Substitutions in a minibinder against an Alistipes cupin domain protein

The target is a cupin domain protein from Alistipes, and the sequence used may cover just one domain of it: MSRNPLRELRGDPGGESGGVVSADSREARTGSTTIVDTSESWDGTALPSYPAGTPRITILRITIAPGERLAMHRHPVINAGVVLQGELTVVAENGLSKTFSAGSGIVELVNTFHYGENQGTVPVDLVMFYAGGADLPLSVKR

Its site consists of two loop stretches, G67 to H73 and S139 to K141, together with the strand residues R56, L60 and I62.

The starting design is a minibinder of 79 residues: MLVRREPAPDGLDIYVEVEEIEDEPGWYDSDAYVWDNDAGEYVLVVQVIQLQRDPEAAAENAFEQARQAVEFRRRRLGL

The two are predicted to dock like this:
Amino acid sequence: MSRNPLRELRGDPGGESGGVVSADSREARTGSTTIVDTSESWDGTALPSYPAGTPRITILRITIAPGERLAMHRHPVINAGVVLQGELTVVAENGLSKTFSAGSGIVELVNTFHYGENQGTVPVDLVMFYAGGADLPLSVKR
Amino acid sequence: MLVRREPAPDGLDIYVEVEEIEDEPGWYDSDAYVWDNDAGEYVLVVQVIQLQRDPEAAAENAFEQARQAVEFRRRRLGL
């Protein structure tokens, strides 16, 4: 028989810790779930090294309304994040694309032109982390 | 093209340009530029990747991004 209560608690990754409420809230547990763990951007390209010099961390909350898109751009810095709501479609300049659903991690292209768009009917909402440097822009438009 | 301006701290001005995209009617692109009145030169270019359906919304979004860039620059320089 299992004697490891942590194996028994290894369940619902989305719950919040808290008191007893409706049936669903009782399942909140302290723990972690890997959303992304990679050395590649979403197209399989190896990520570059982090920039030398003084780091600059930027975290953006980005919303894209239904039917809207961003301008074609590239990132000179590594950036990764999580889609909180909706479905984000990212289209690279070579035509390769990928759609990311709520809860998914995204490791964005570095130095490759792309755009994000919302082909759906629900707002896209995401948080993106940028591992930059003091004199590096987050984005460069075509 | 719509061009707007607002003052910023430390002798700076923010300029925003808004333009309807030629091949996508009803979509507005924007950029912001930060001018240093004392030095007589631009010190920041803010490339705004968000497109808007309303030119006033495009301008306000670009101003907000430029204000944040000015604030970050200010802290970096110890101003």
């Amino acid at each position: 028989m299992s004697r490891n209560p942590l194996r028994e608690l290894r369940g619902d990754p989305g719950g919040e810790s808290g008191g007893v409420v409706s049936a669903d809230s009782r399942e909140a547990r302290t723990g972690s779930t890997t959303i992304v763990d990679t050395s590649e951007s979403w197209d399989g390209t190896a990520l570059p090294s982090y920039p030398a010099g003084t780091p600059r961390i930027t975290i953006l909350r980005i919303t894209i309304a239904p039917g809207e898109r961003l301008a074609m751009h590239r990132h000179p810095v590594i950036n990764a994040g999580v889609v909180l709501q909706g479905e984000l479609t990212v289209v690279a300049e070579n035509g390769l694309s990928k759609t990311f659903s709520a809860g998914s991690g995204i490791v964005e292209l570095v130095n490759t032109f792309h755009y994000g768009e919302n082909q759906g009917t629900v707002p896209v909402d995401l948080v993106m982390f940028y591992a930059g440097g003091a004199d590096l822009p987050l984005s460069v438009k075509r | 093209m719509l061009v707007r301006r607002e003052p910023a701290p430390d002798g700076l001005d923010i300029y925003v340009e808004v333009e309807e995209i030629e091949d996508e009617p009803g979509w507005y692109d924007s950029d912001a530029y930060v001018w240093d009145n004392d030095a007589g030169e631009y010190v920041l270019v803010v490339q705004v990747i968000q497109l808007q359906r309303d030119p006033e919304a495009a301008a306000e979004n670009a101003f907000e991004q430029a204000r944040q860039a000015v604030e970050f620059r200010r802290r970096r320089l110890g101003l």

Binder E24 forms a salt bridge with target R69, and binder D29 and D31 both pair with target K141. A binder loop containing I49 and L51 lies along target R69 to H73, while binder W27 meets target E68 and binder F72 meets target R56. All structures and binding effects described here are computed, not measured. Each variant is compared with the template, the best design up to that point, and every substitution is in the binder.

I49L/F72L is predicted to leave binding about the same. In the loop, leucine keeps the backbone hydrogen bond that I49 makes with target A71, still meets H73 and K141, and adds contact with target L70 and S139. On the binder's helix, L72 loses the phenylalanine's contact with target R56. The two effects may offset each other or may both be small, and the starting design remains the template.

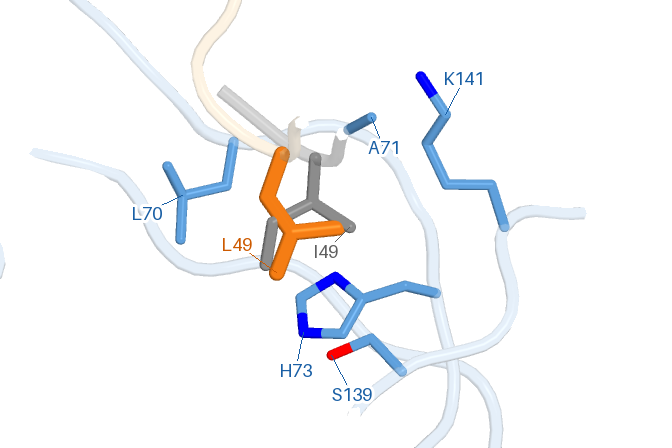
I49L beside target L70, A71, H73, S139 and K141, with the old side chain in gray, the new one in orange and target residues in blue. The close-ups each come from a single predicted structure, whose polar contacts are dashed; the discussion ignores those that don't recur across predictions.

L51Y/R53S weakens predicted binding. Binder L51 rests against target R69, L70 and A71, whereas tyrosine keeps only A71, suggesting that the ring fits this stretch poorly. Serine at loop position 53 also gives up the arginine's glancing contact with target E68. A new contact between binder R76 and target A134 does not make up the difference.

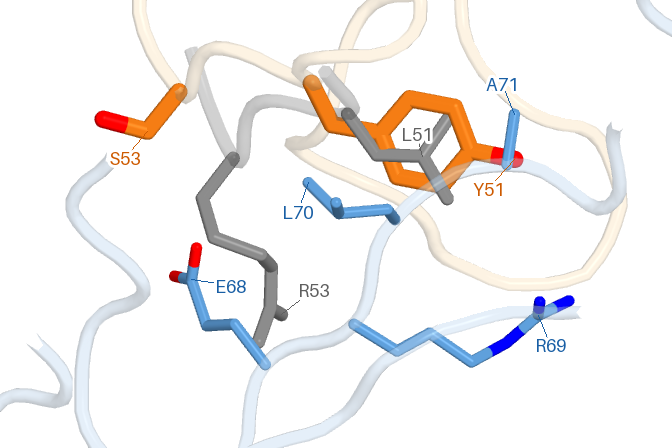
L51Y/R53S with target E68, R69, L70 and A71.

Q50L/L51Q is also expected to weaken binding. Binder L50 sits more fully against target L70 than the glutamine does, and Q51 gains hydrogen bonds to target R69, including one between backbones, but loses L70. Binder W27, I49 and Q52 gain contacts too, so the result is hard to read from contacts alone. One possibility is that the new hydrogen bonds do not repay the cost of removing water from a polar amide at position 51.

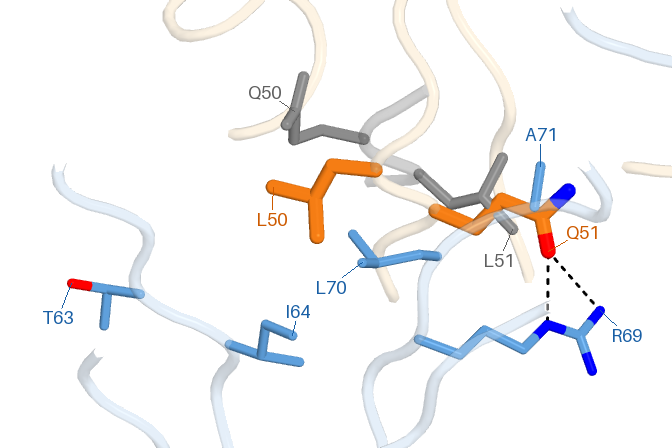
Q50L/L51Q with target T63, I64, R69, L70 and A71.

With V48A/L51I, modelled binding weakens. Position 48 keeps its hydrogen bond to target K141, which uses the binder's backbone. I51 holds target R69 and A71 but loses L70, perhaps because isoleucine branches closer to the backbone than leucine. The binder's helix gains a contact from F72 to target A134 and a salt bridge from R76 to target D135, without rescuing the variant.

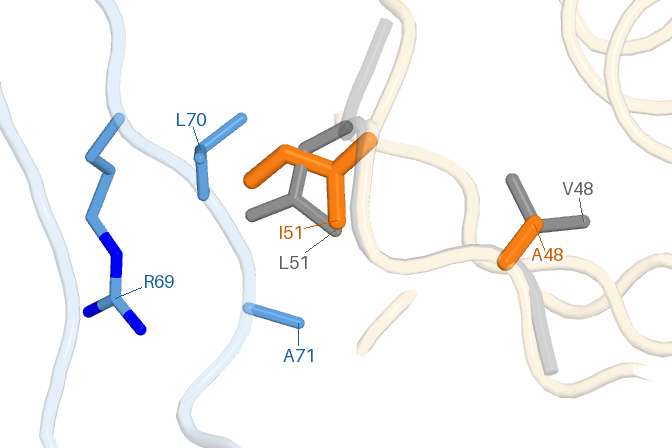
V48A/L51I with target R69, L70 and A71.

S30D/I49L is predicted to weaken binding. L49 makes the same contacts as in I49L/F72L, and strand position 30 keeps its backbone hydrogen bond to target K141, so no lost contact explains the drop. Aspartate is the likelier cause, since it is a poor strand former and here falls between the binder's acidic D29 and D31, but it is not tested alone.

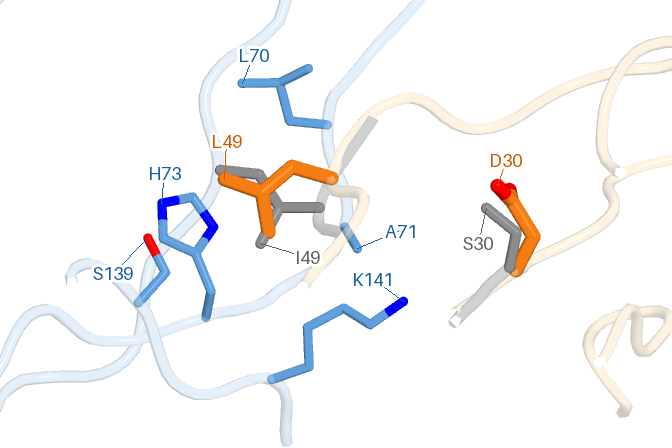
S30D/I49L with target L70, A71, H73, S139 and K141.

Q50E/F72M makes little difference to predicted binding, and the template stays. Glutamate lies against target L70, which Q50 only grazes, while methionine loses the contact of F72 with target R56. As with F72L, the variant tolerates losing the ring, which suggests that its contact is dispensable.

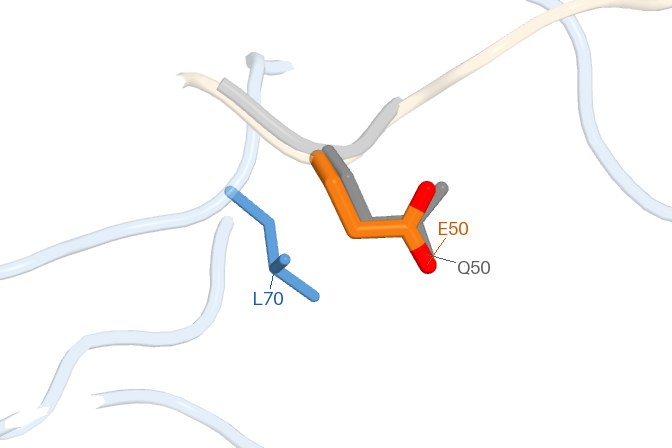
Q50E next to target L70.

E17V/Q50Y is predicted to strengthen binding and becomes the template. Tyrosine turns the marginal contact of Q50 with target L70 into a full one, and its broad ring plausibly suits this nonpolar patch. Position 17 has no lasting contact with the target before or after, though valine may favor the binder strand it sits in. Either substitution could contribute.

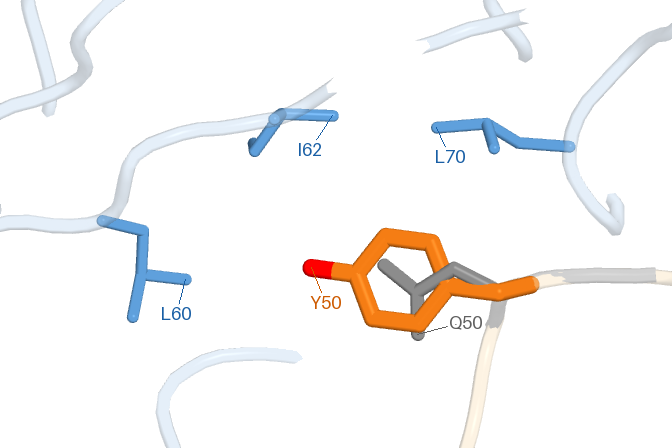
Q50Y with target L60, I62 and L70.

On this template, D29E/Y50V weakens computed binding. The longer acid at strand position 29 still forms the salt bridge with target K141, but valine scarcely reaches target L70. The lost tyrosine packing is the more visible explanation, although glutamate could also make a less favorable bridge.

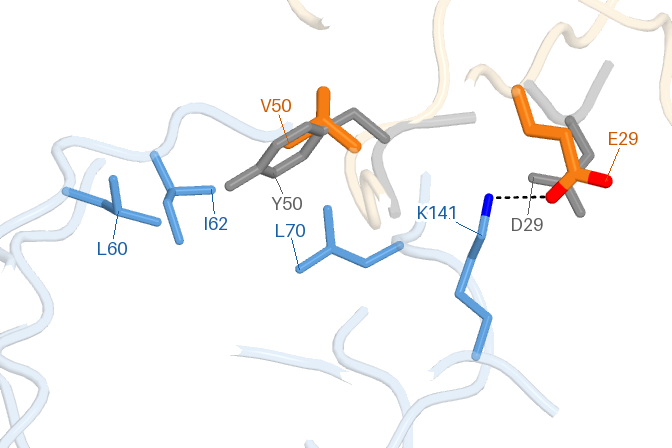
D29E/Y50V with target L60, I62, L70 and K141.

Q47E/V48T leaves expected binding essentially unchanged and is not carried forward. At strand position 47, glutamate retains the contact with target K141 and the hydrogen bond to its backbone, while T48 bonds to that lysine through its own backbone, as valine does. Both positions seem to accept side chains of similar shape. Added contacts from binder Y50 to target I62 and binder R76 to target A134 bring no clear benefit.

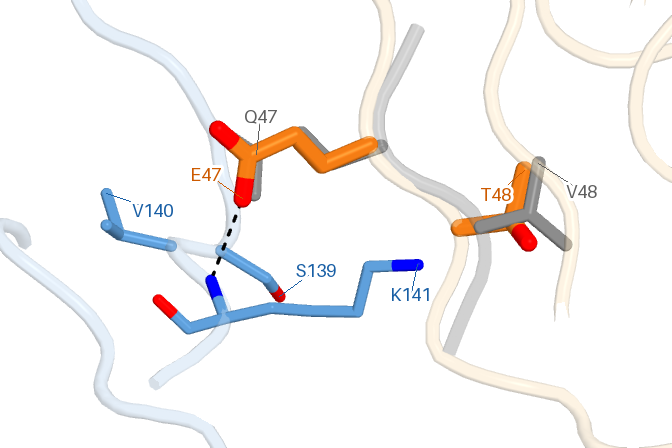
Q47E/V48T with target S139, V140 and K141.

D29Q/D31V greatly weakens predicted binding. In the template, these two aspartates project from the same face of a strand and each forms a salt bridge with target K141. The variant cannot be placed reliably on the target, so its contacts are unknown, but removing both negative partners of the lysine is a likely cause.

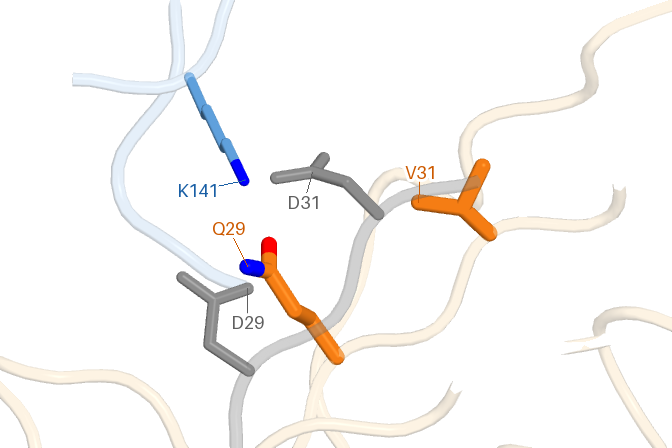
D29Q/D31V with target K141.

D54S/F72A strengthens modelled binding, and both substitutions join the template. Loop position 54 makes no consistent target contact with either side chain. Alanine gives up the contact of F72 with target R56, and binder R76 now lies against that arginine instead. Because the two arginines share a charge, this does not readily explain the gain. A smaller residue at 72 may let the helix settle differently, or serine may help the binder's loop.

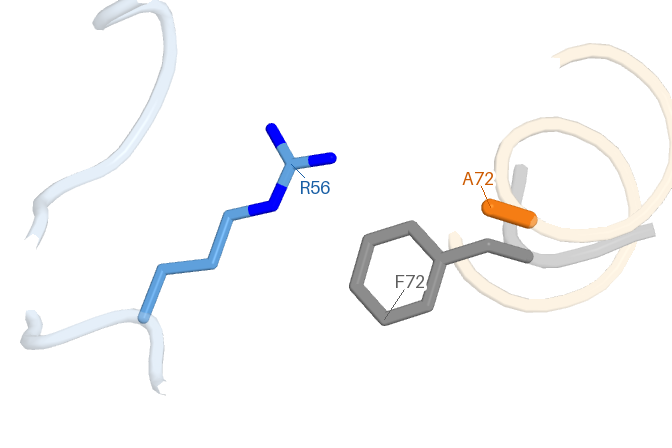
F72A next to target R56.

E24K/I49L is predicted to weaken binding sharply, and no dependable bound arrangement emerges. In the current template, I49 already touches target L70, H73, S139 and K141, as leucine does in earlier variants. Since leucine is tolerated in I49L/F72L, suspicion falls mainly on E24K, which replaces the loop's salt bridge to target R69 with a potential repulsion.

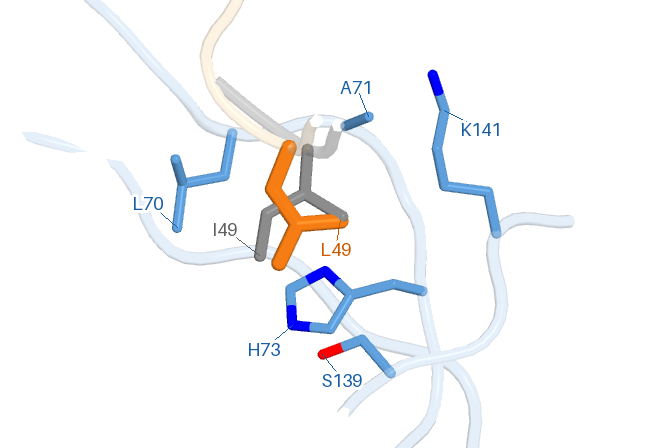
I49L with target L70, A71, H73, S139 and K141.

With D29A/D31M, computed binding is far weaker, and the binder's position on the target becomes uncertain. Neither alanine nor methionine can replace the salt bridges to target K141. The similar result for D29Q/D31V, with quite different shapes, points to the lost charge, though neither variant shows whether one aspartate would suffice.

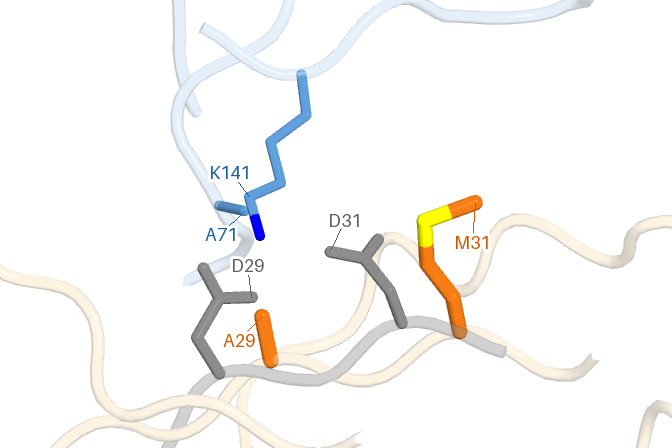
D29A/D31M with target A71 and K141.

I49N/R53H is expected to weaken binding severely. Binder I49 spans both target loops, touching L70 and H73 in one and S139 and K141 in the other, while binder R53 only brushes target E68. The variant yields no trustworthy complex to inspect, but putting a polar amide in place of such a central hydrophobic side chain seems the more damaging change.

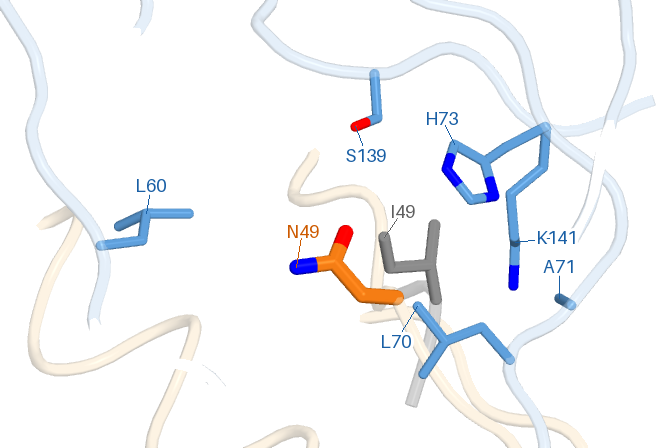
I49N, with the variant overlaid on the template's pose, among target L60, L70, A71, H73, S139 and K141.

L2M/A59V is predicted to strengthen binding and is adopted as the template. Position 2 lies in the binder's first strand and position 59 in its helix, and neither has a stable target contact before or after. The interface contacts therefore do not explain the gain, which may come from changed packing within the binder.

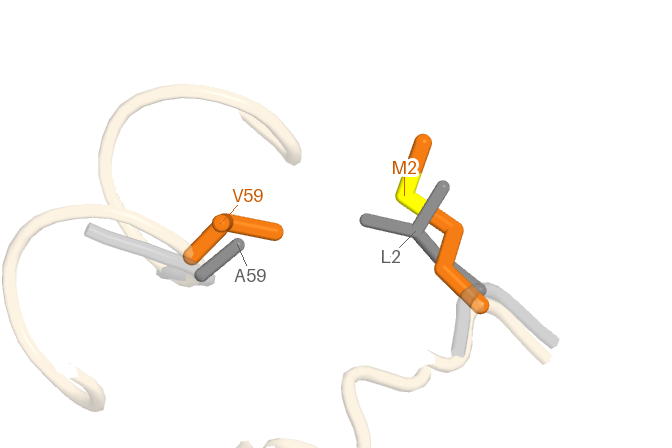
L2M/A59V, with no target residue near enough to be drawn.

W27S/R76Y weakens predicted binding by a wide margin. Serine loses the loop tryptophan's contacts with target E68 and R69, whose long side chains offer a surface for a large ring. Tyrosine removes the like-charge pairing of R76 with target R56, but also the contact. Elsewhere, binder Q47 leaves target V140 and moves its hydrogen bond from the backbone of K141 to that of S139, and binder I49 loses target K141. Although binder D29 and Y50 gain contacts, the interface appears to shift unfavorably, and either substitution could be responsible.

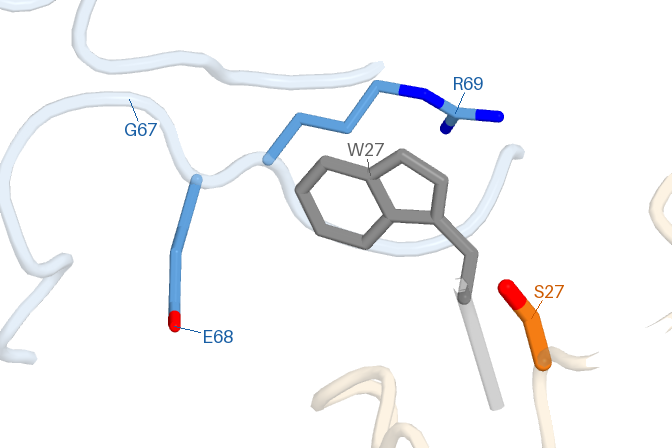
W27S with target G67, E68 and R69.

For D29T/L51Q, the prediction is much weaker binding. Threonine reduces the salt bridge with target K141 to a hydrogen bond, and glutamine keeps only target A71, losing R69 and L70. The hydrogen bonds that Q51 makes in Q50L/L51Q do not recur. Lost charge pairing and lost nonpolar contact probably both matter.

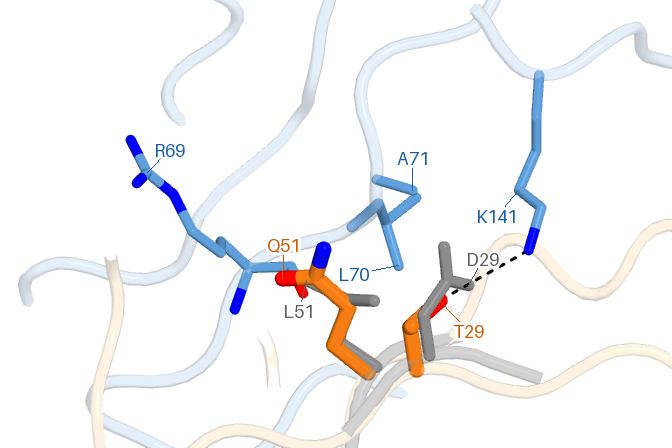
D29T/L51Q with target R69, L70, A71 and K141.

The best design carries L2M/E17V/Q50Y/D54S/A59V/F72A. It is predicted to bind far more strongly than the starting design, with a confidently modelled interface, and its sequence is: MMVRREPAPDGLDIYVVVEEIEDEPGWYDSDAYVWDNDAGEYVLVVQVIYLQRSPEAAVENAFEQARQAVEARRRRLGL

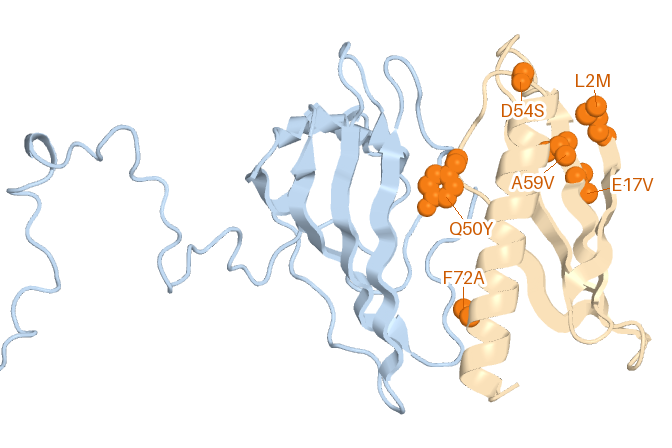
The final complex, with the target in pale blue, the binder in pale orange and side chains that differ from the start as orange spheres.

The predictions favor a binder that meets this target's K141 and R69 with acids and covers the surface around L70 with nonpolar side chains. Binder D29 and D31 pair with target K141, and binder E24 with target R69, beside which the large ring of binder W27 is worth keeping. In the binder's central loop, the preference is for an aliphatic residue at 49, tyrosine at 50 and leucine at 51, where every replacement loses target L70. Backbone hydrogen bonds tie binder 30 and 48 to target K141 and binder 49 to target A71. Position 72 needs no aromatic ring, and changes away from the interface can help.

The predictions disfavor neutralizing the aspartate pair, reversing the charge at 24, adding an acid at 30, shrinking 27 or 50, and placing a polar amide at 49 or 51. Because every variant changes two residues, each preference for a single position remains an inference.